The target is the dinitrogenase iron-molybdenum cofactor biosynthesis domain-containing protein from Thermoprotei.

Target sequence: MKVAAPVAKRGKELLLFPHFGRAPYFAFAEVEEGKVISVEVVENSYKEHEHGRGGGVLGLILSRKPECLVALGMGERAFEQLAEEGVKVYFYPSKEGEMPPFEQAIEAVVSGKLKEATEAVEAEEEHRGHHNRNEE

Starting nanobody, numbered sequentially along its chain: QVQLQESGGGLVQPGGSLRLSCAASGTTDNSYLMGWYRQAPGKERELVASILGLRTTDYAESVEGRFTISRDNVKNTLYLQMNSLKPEDTAMYYCRDATTNSWGQGTQVTVSS

This is the structural model for those sequences.
């Protein structure tokens, strides 16, 4: 079973990243008999706010053929597109501002602690970024 | 690339203990999943133990409760503490970085009276 997740790096740790499309990386774990046997970490070259590149993030994910994806949240459009392609989506519970370890999310999916989502859930991160909306 | 070098193998009596070490060098910042594998003569290489991140471990059923995997991020070293060794633990033991699919050369463990 291959499980994908949006992640950030902290040393040798991978942490779930709240904003699905802006995640700096995506991790893909191969799980066999309940054991993680390999992990691929792929840089998200589409993490910028270019709307015409939304399909790029999904293409990156789908090209690795994950069976499942676990995230803290995602937008409705991304959720619907993943579900249409047969990817089972799970949302890992977290407190505002928290970035849980990737391996805890994998364990939750594999153990059946999480139920497959039927609709999108927004992450509890307030994205106030120093975004200058005055710039053209 | 990551380069891996195992050490700590040897000859030990049944019931004894050994501690294997795997020194990692090169681009170690991306070593998220590390593991120990073993291959006995005439058998396929099998996963013995793995560690994802800092503390998420997994073990083959045959070694559960007897072996302990750990890592030291400062020394970039992976360890396998092997207790209550049995003759069936006799094998070549390999260190693997399962993020980069890099392998060490192996260290022999022989459990014999």
């Amino acid at each position: 079973m291959k499980v994908a997740a949006p992640v950030a790096k902290r040393g040798k740790e991978l942490l779930l990243f709240p904003h699905f499309g802006r995640a700096p990386y995506f991790a893909f774990a191969e799980v066999e008999e309940g054991k993680v046997i390999s992990v691929e970490v792929v840089e998200n070259s589409y993490k910028e706010h270019e709307h015409g590149r939304g399909g790029g993030v999904l293409g990156l994910i789908l090209s690795r053929k994950p069976e499942c994806l676990v995230a803290l949240g995602m937008g409705e459009r991304a959720f619907e597109q993943l579900a249409e392609e047969g990817v089972k989506v799970y949302f890992y519970p977290s407190k505002e501002g928290e970035m849980p370890p990737f391996e805890q999310a994998i364990e939750a999916v594999v153990s059946g602690k999480l139920k497959e989502a039927t609709e999108a859930v927004e992450a509890e991160e307030e994205h106030r970024g120093h975004h200058n909306r005055n710039e053209e | 690339q990551v380069q891996l070098q195992e050490s700590g193998g040897g000859l030990v009596q049944p019931g004894g203990s050994l501690r294997l070490s795997c020194a990692a060098s090169g681009t170690t910042d991306n070593s998220y999943l590390m593991g120990w594998y073993r291959q006995a003569p005439g058998k396929e290489r099998e996963l013995v133990a793995s560690i994802l991140g800092l503390r998420t471990t997994d073990y083959a059923e045959s070694v559960e409760g007897r072996f302990t995997i750990s890592r030291d991020n400062v020394k970039n070293t992976l360890y396998l503490q092997m207790n209550s060794l049995k003759p069936e633990d006799t094998a070549m033991y390999y260190c693997r970085d399962a993020t980069t699919n890099s392998w060490g050369q192996g260290t022999q463990v022989t459990v014999s009276s």

Every structure and every shift in binding described here is a computed prediction, not a measurement.

What happens with Y32W in the binder's CDR1 and L54I in CDR2?

Prediction: A poorer predicted binder than the start, which remains the incumbent. Y32 lies against target K9, K12, E13, L14 and V41, and L54 against E13. The variant cannot be placed reliably, perhaps because tryptophan is too bulky for that site.

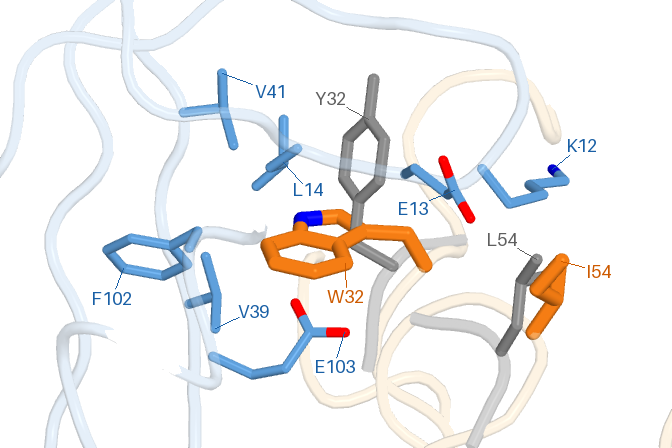
Y32W and L54I near target K12, E13, L14 and V41, with old side chains gray, new ones orange and target residues blue. Here and below, any dashes link polar atoms that lie close in one sampled model; the text counts only contacts that most of the models share.

How about L54R, with T99F in CDR3?

Prediction: A large predicted loss. Arginine beside target E13 looks like a possible salt bridge, and phenylalanine might extend T99's faint contact with target V39. But no dependable complex emerges to support either idea.

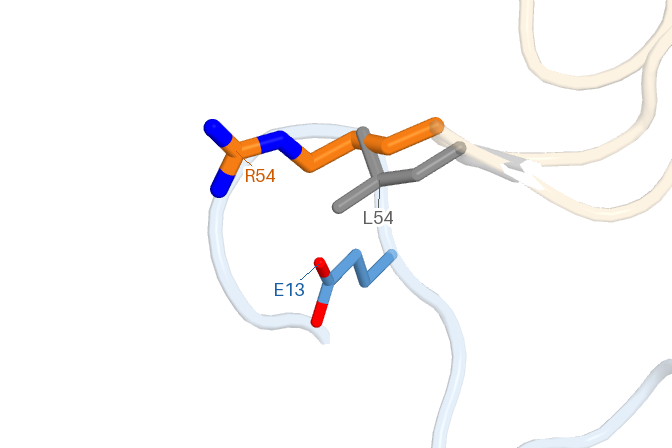
L54R beside target E13.

What do Y32H and T99L do together?

Prediction: This is a much poorer predicted binder. Histidine puts a smaller, more polar ring by target L14 and V41, while leucine adds bulk near V39. Either could be costly, and the new contacts are uncertain.

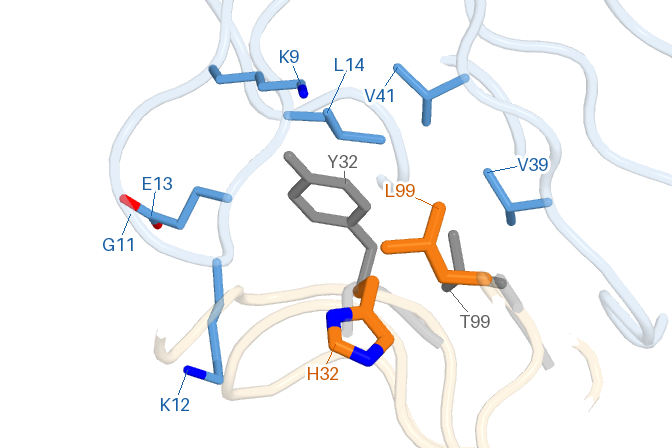
Y32H and T99L laid onto the incumbent's pose, near target K9, L14, V39 and V41.

How does Y59T in CDR2 fare with A98Q in CDR3?

Prediction: The pair brings a predicted loss. Y59 only grazes target K35, whereas A98 makes a backbone-to-backbone hydrogen bond with V39, on a target strand. Glutamine may crowd that pairing, though the variant's placement is too unsure to tell.

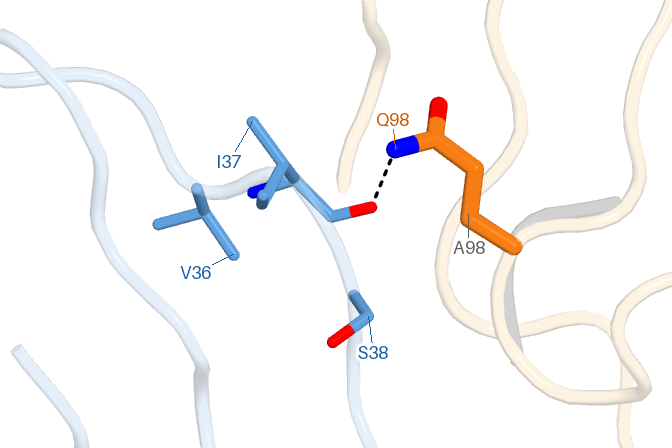
A98Q near target V36, I37 and S38.

What if L54I comes with T28S in CDR1?

Prediction: Predicted binding is about level, so the incumbent stays. I54 rests on target E13 as leucine does, while S28 gives up T28's backbone hydrogen bond to target K12. Isoleucine seems tolerated, which points toward tryptophan as the first design's problem.

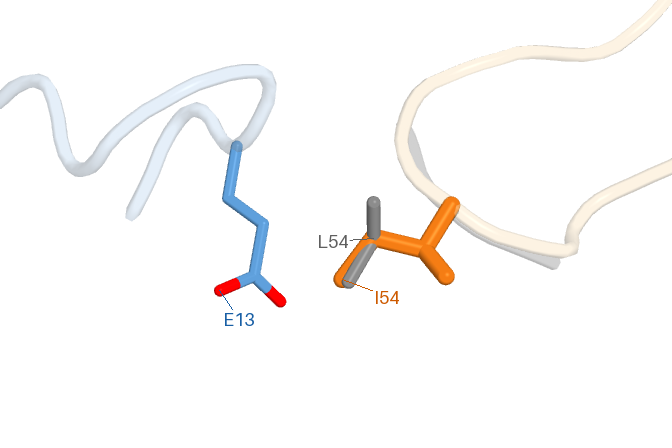
L54I beside target E13.

Where do Y32N and T99S lead?

Prediction: To a large predicted loss. No trustworthy binding arrangement remains. Asparagine removes the ring covering target L14 and V41, a plausible cause, although serine also removes a methyl group near target V39.

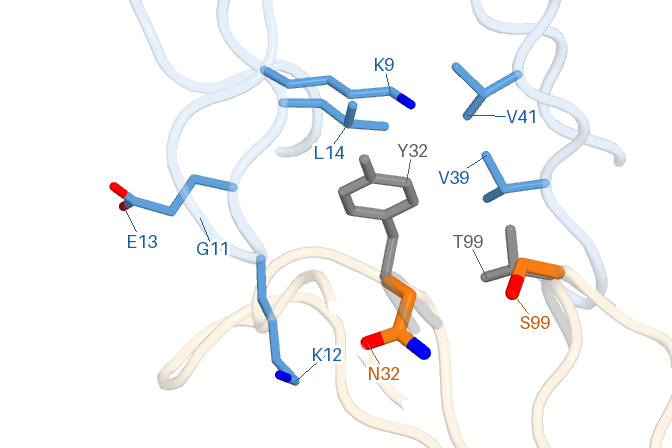
Y32N and T99S overlaid on the incumbent's pose, near target K9, L14, V39 and V41.

What about S31T in CDR1 with D58T in CDR2?

Prediction: Essentially a predicted tie, and neither is kept. T31 turns a glancing contact with target K12 into a hydrogen bond, and T58 stays against target K35. Binder Y32 gains a hydrogen bond to target K9 but leaves E13. Extra hydrogen bonds need not add up to an advantage.

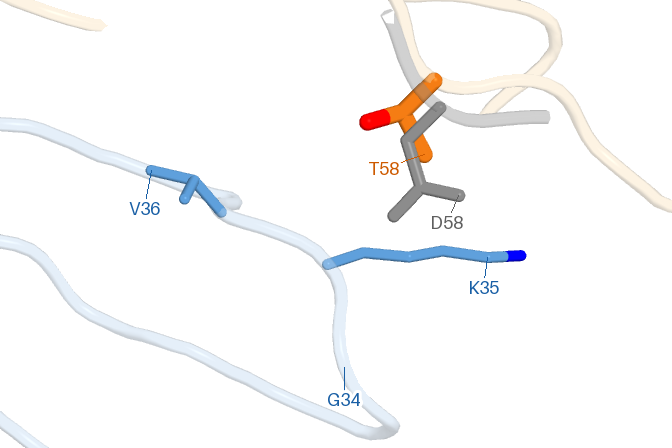
D58T near target G34, K35 and V36.

And D58T with G53N, also in CDR2?

Prediction: Predicted binding holds steady, and the start remains the incumbent. Where glycine hardly reaches the target, N53 leans on its E13 and hydrogen-bonds to E103 and the L14 backbone. Binder T56 also bonds to E103, and T58 still meets target K35. Possibly offsetting this, T28 loses its bond to target K12, and L54 shifts from E13 to K12.

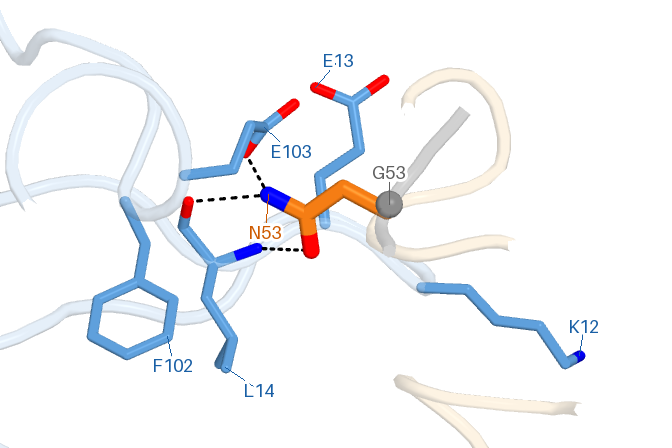
G53N among target E13, L14 and E103.

How does the binder take D29L and S31D in CDR1?

Prediction: It becomes a poorer predicted binder. Both original residues skim target K12, and D29 also G11. Aspartate at 31 might attract the lysine, but the modelled complex is unreliable, and the contacts leave this result unexplained.

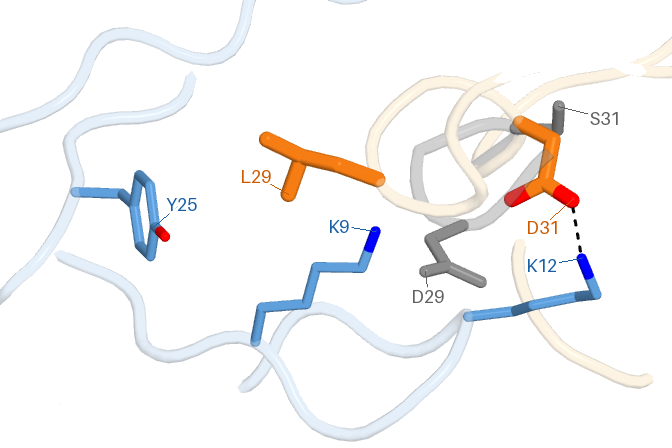
D29L and S31D near target K9, K12 and Y25.

What comes of Y32F with L54G?

Prediction: A predicted gain, making this the incumbent. F32 keeps tyrosine's contacts with target K9, K12, L14 and V41 but drops E13, which G54 now only brushes. Binder framework residue L47 meets target K35, while binder L52 leaves V36. The tyrosine hydroxyl and leucine side chain look dispensable, though their effects cannot be separated.

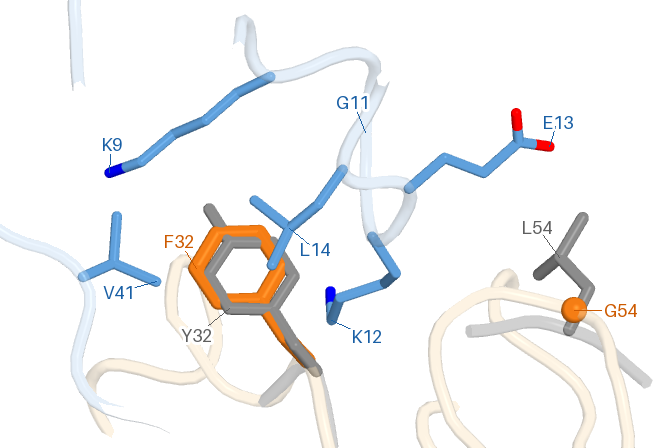
Y32F and L54G with target K9, K12, E13, L14 and V41.

From there, what do L33V in CDR1 and Y59S bring?

Prediction: The predicted loss is large. In the incumbent, L33 covers target strand residues V36, S38 and V39, and Y59 makes a backbone hydrogen bond to target K35. The variant has no convincing fit; valine may be too short to span the strand.

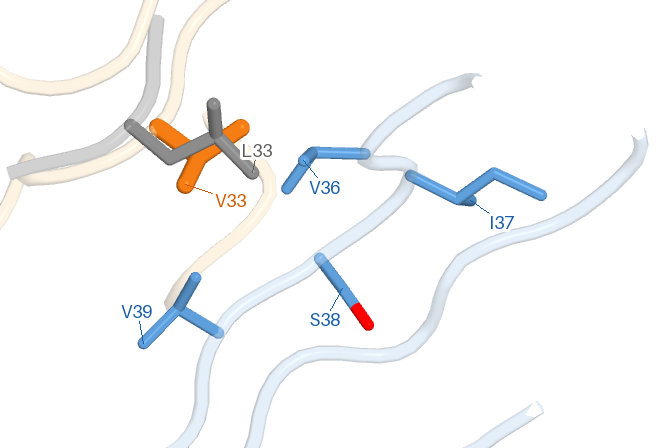
L33V beside target V36, I37, S38 and V39.

What follows from N30A in CDR1 and T99M?

Prediction: A far poorer predicted binder. Alanine lacks the amide with which N30 hydrogen-bonds to target K9, and methionine lengthens a side chain that scarcely meets target V39. With the new geometry unresolved, either could be responsible.

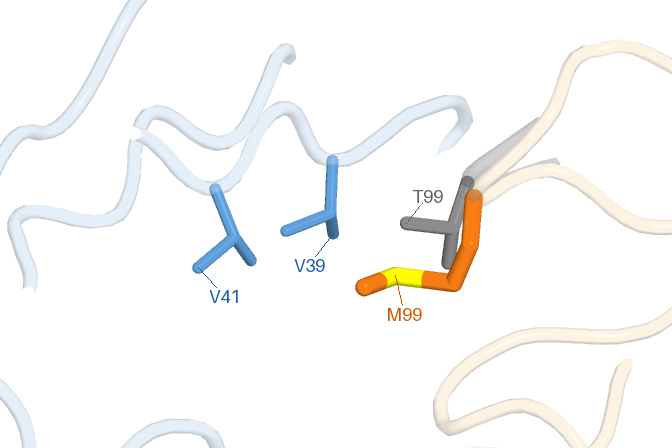
T99M near target V39 and V41.

How do the neighboring changes F32W and L33K turn out?

Prediction: They give a steep predicted loss. The incumbent's F32 and L33 cover a largely hydrophobic patch including target L14, V36, V39 and V41. A bigger ring and a partly buried charge could both disrupt it, though no credible placement shows how.

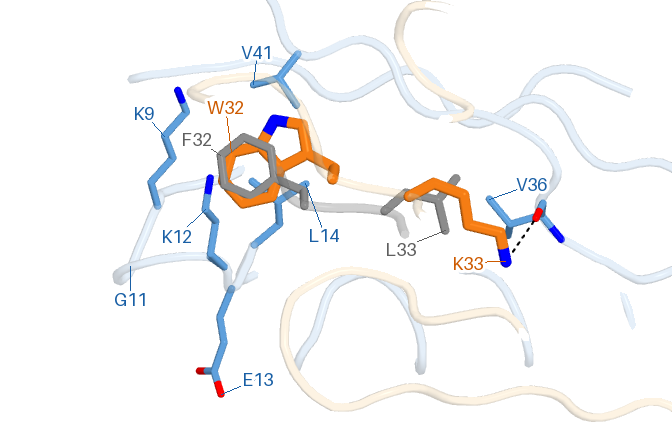
F32W and L33K near target K12, L14, V36 and V41.

What is the effect of D58S with A98G?

Prediction: A large predicted gain, and both carry forward. S58 gives up aspartate's hydrogen bond to the target V36 backbone and eases off K35. G98 keeps the backbone bond to target V39, binder R96 adds a hydrogen bond to S38, and binder L52 returns to V36. Smaller residues may let the binder settle better along this strand.

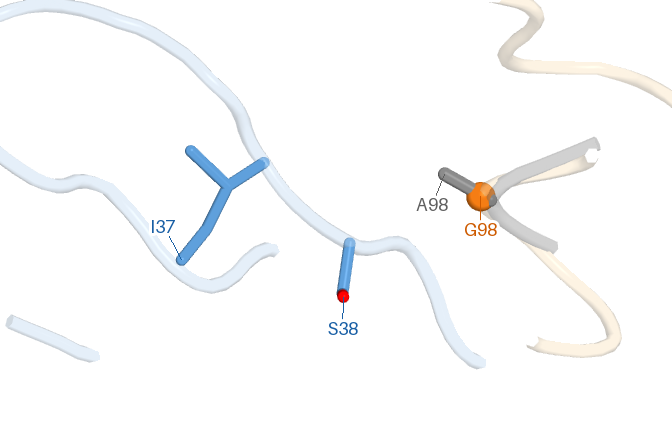
A98G next to target I37 and S38.

What if S31T returns, this time with Y59F?

Prediction: This is a better predicted binder and the new incumbent. T31 again hydrogen-bonds to target K12, while F59, like tyrosine, just grazes K35. Binder R55 takes over from T56 against target helix residue E103, and binder L52 leaves V36. Since S31T also appears in a tie, the gain may depend on Y59F or the changed background.

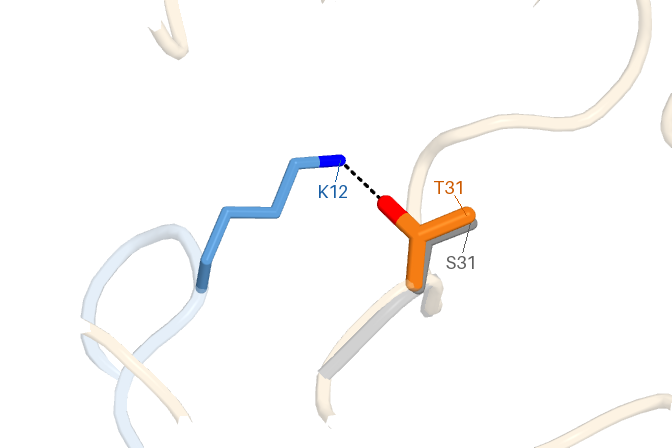
S31T beside target K12.

What about reverting with F59Y while adding R96I in CDR3?

Prediction: The result is a large predicted loss. R96 hydrogen-bonds to the backbone of target I37, whereas I96 makes no lasting contact. Y59 stays peripheral, binder T56 replaces R55 at target E103, and binder L52 regains V36. Tyrosine serves in earlier incumbents, so losing arginine probably matters more.

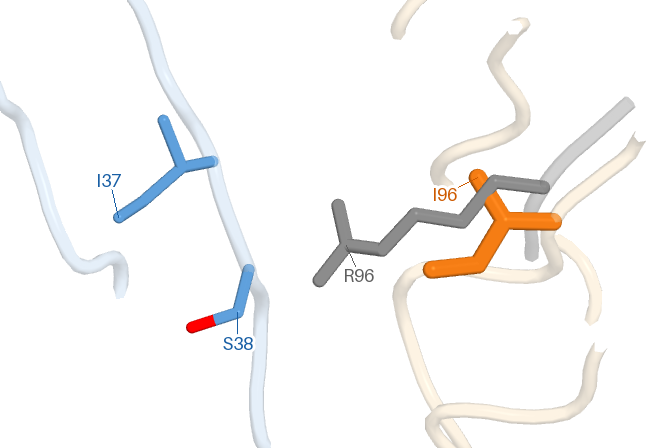
R96I near target I37 and S38.

How does R96L do alongside T57K in CDR2?

Prediction: It is a poorer predicted binder than the incumbent. L96 skims target I37 without the hydrogen bond, and K57 loses threonine's light touch on target E103 despite their opposite charges. Binder T56 again replaces R55 there. Both replacements at 96 suggest that a hydrocarbon side chain cannot stand in for a hydrogen-bond donor.

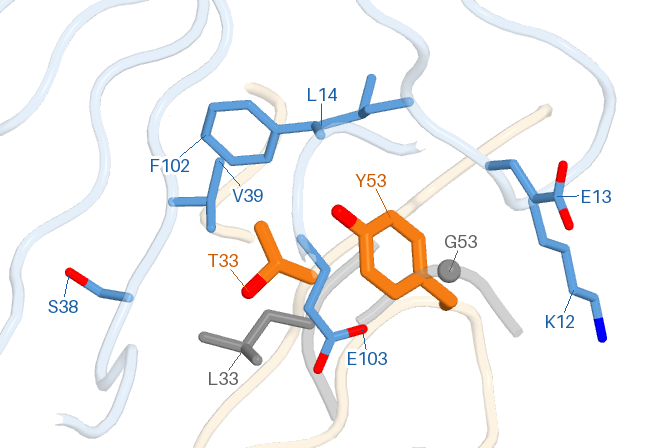
L33T and G53Y near target E13, L14, S38, V39 and E103.That last design is told one step early: a design with L33T and G53Y precedes it, and both are compared with the same incumbent.

What, then, do L33T and G53Y do?

Prediction: They make a much poorer predicted binder. Threonine is shorter and more polar than L33, which spans target V36 through V39, while tyrosine adds a large ring where G53 sits lightly by target K12 and E13. Lost coverage and crowding are both plausible, but the complex is too uncertain to say.

And where do T57K and R96L, which follow, leave things?

Prediction: With their predicted loss, the incumbent stands, keeping T57 and R96.

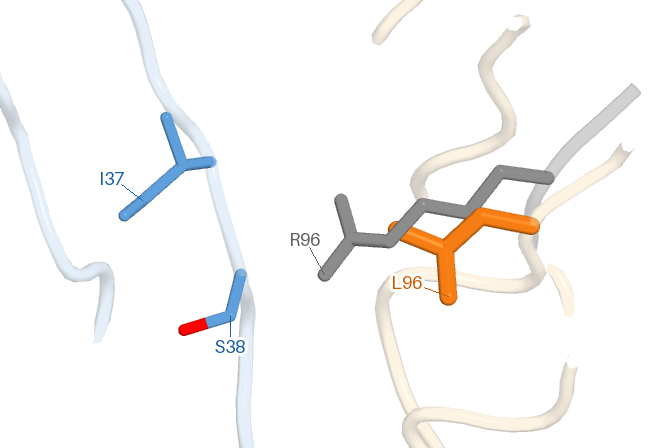
R96L near target I37 and S38.

The best design overall carries S31T, Y32F, L54G, D58S, Y59F and A98G, a large predicted gain over the start with a confidently modelled interface.

Its sequence: QVQLQESGGGLVQPGGSLRLSCAASGTTDNTFLMGWYRQAPGKERELVASILGGRTTSFAESVEGRFTISRDNVKNTLYLQMNSLKPEDTAMYYCRDGTTNSWGQGTQVTVSS

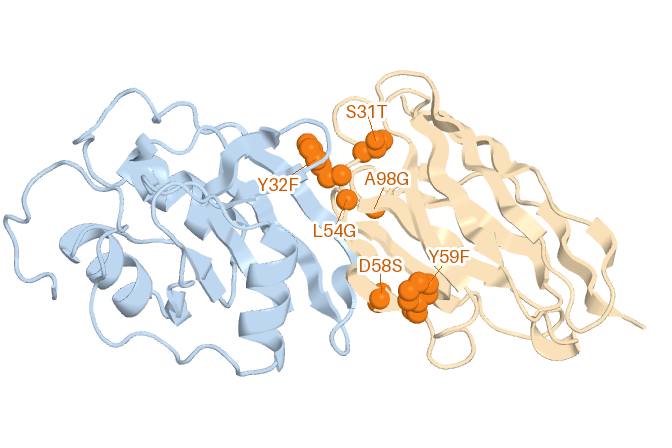
The whole final complex, with the target pale blue, the binder pale orange and side chains that differ from the start as orange spheres.

The predictions favor a binder that lies along the target's V36–V39 strand, with leucine at 33 covering it, arginine at 96 bonding to the I37 backbone and glycine at 98 pairing with V39. Phenylalanine at 32 covers target K9, K12, L14 and V41, while binder T28, N30 and T31 hydrogen-bond to those lysines, and L52 and R55 meet target E103. Small residues at 54 and 58 and phenylalanine at 59 belong to favored pairs, though none is tested alone.

The predictions disfavor designs with a larger or more polar residue at 32, a shorter or charged one at 33, a hydrophobic one at 96 or glutamine at 98. Every design replacing T99 also fares badly, always alongside another change, so even a light contact deserves caution.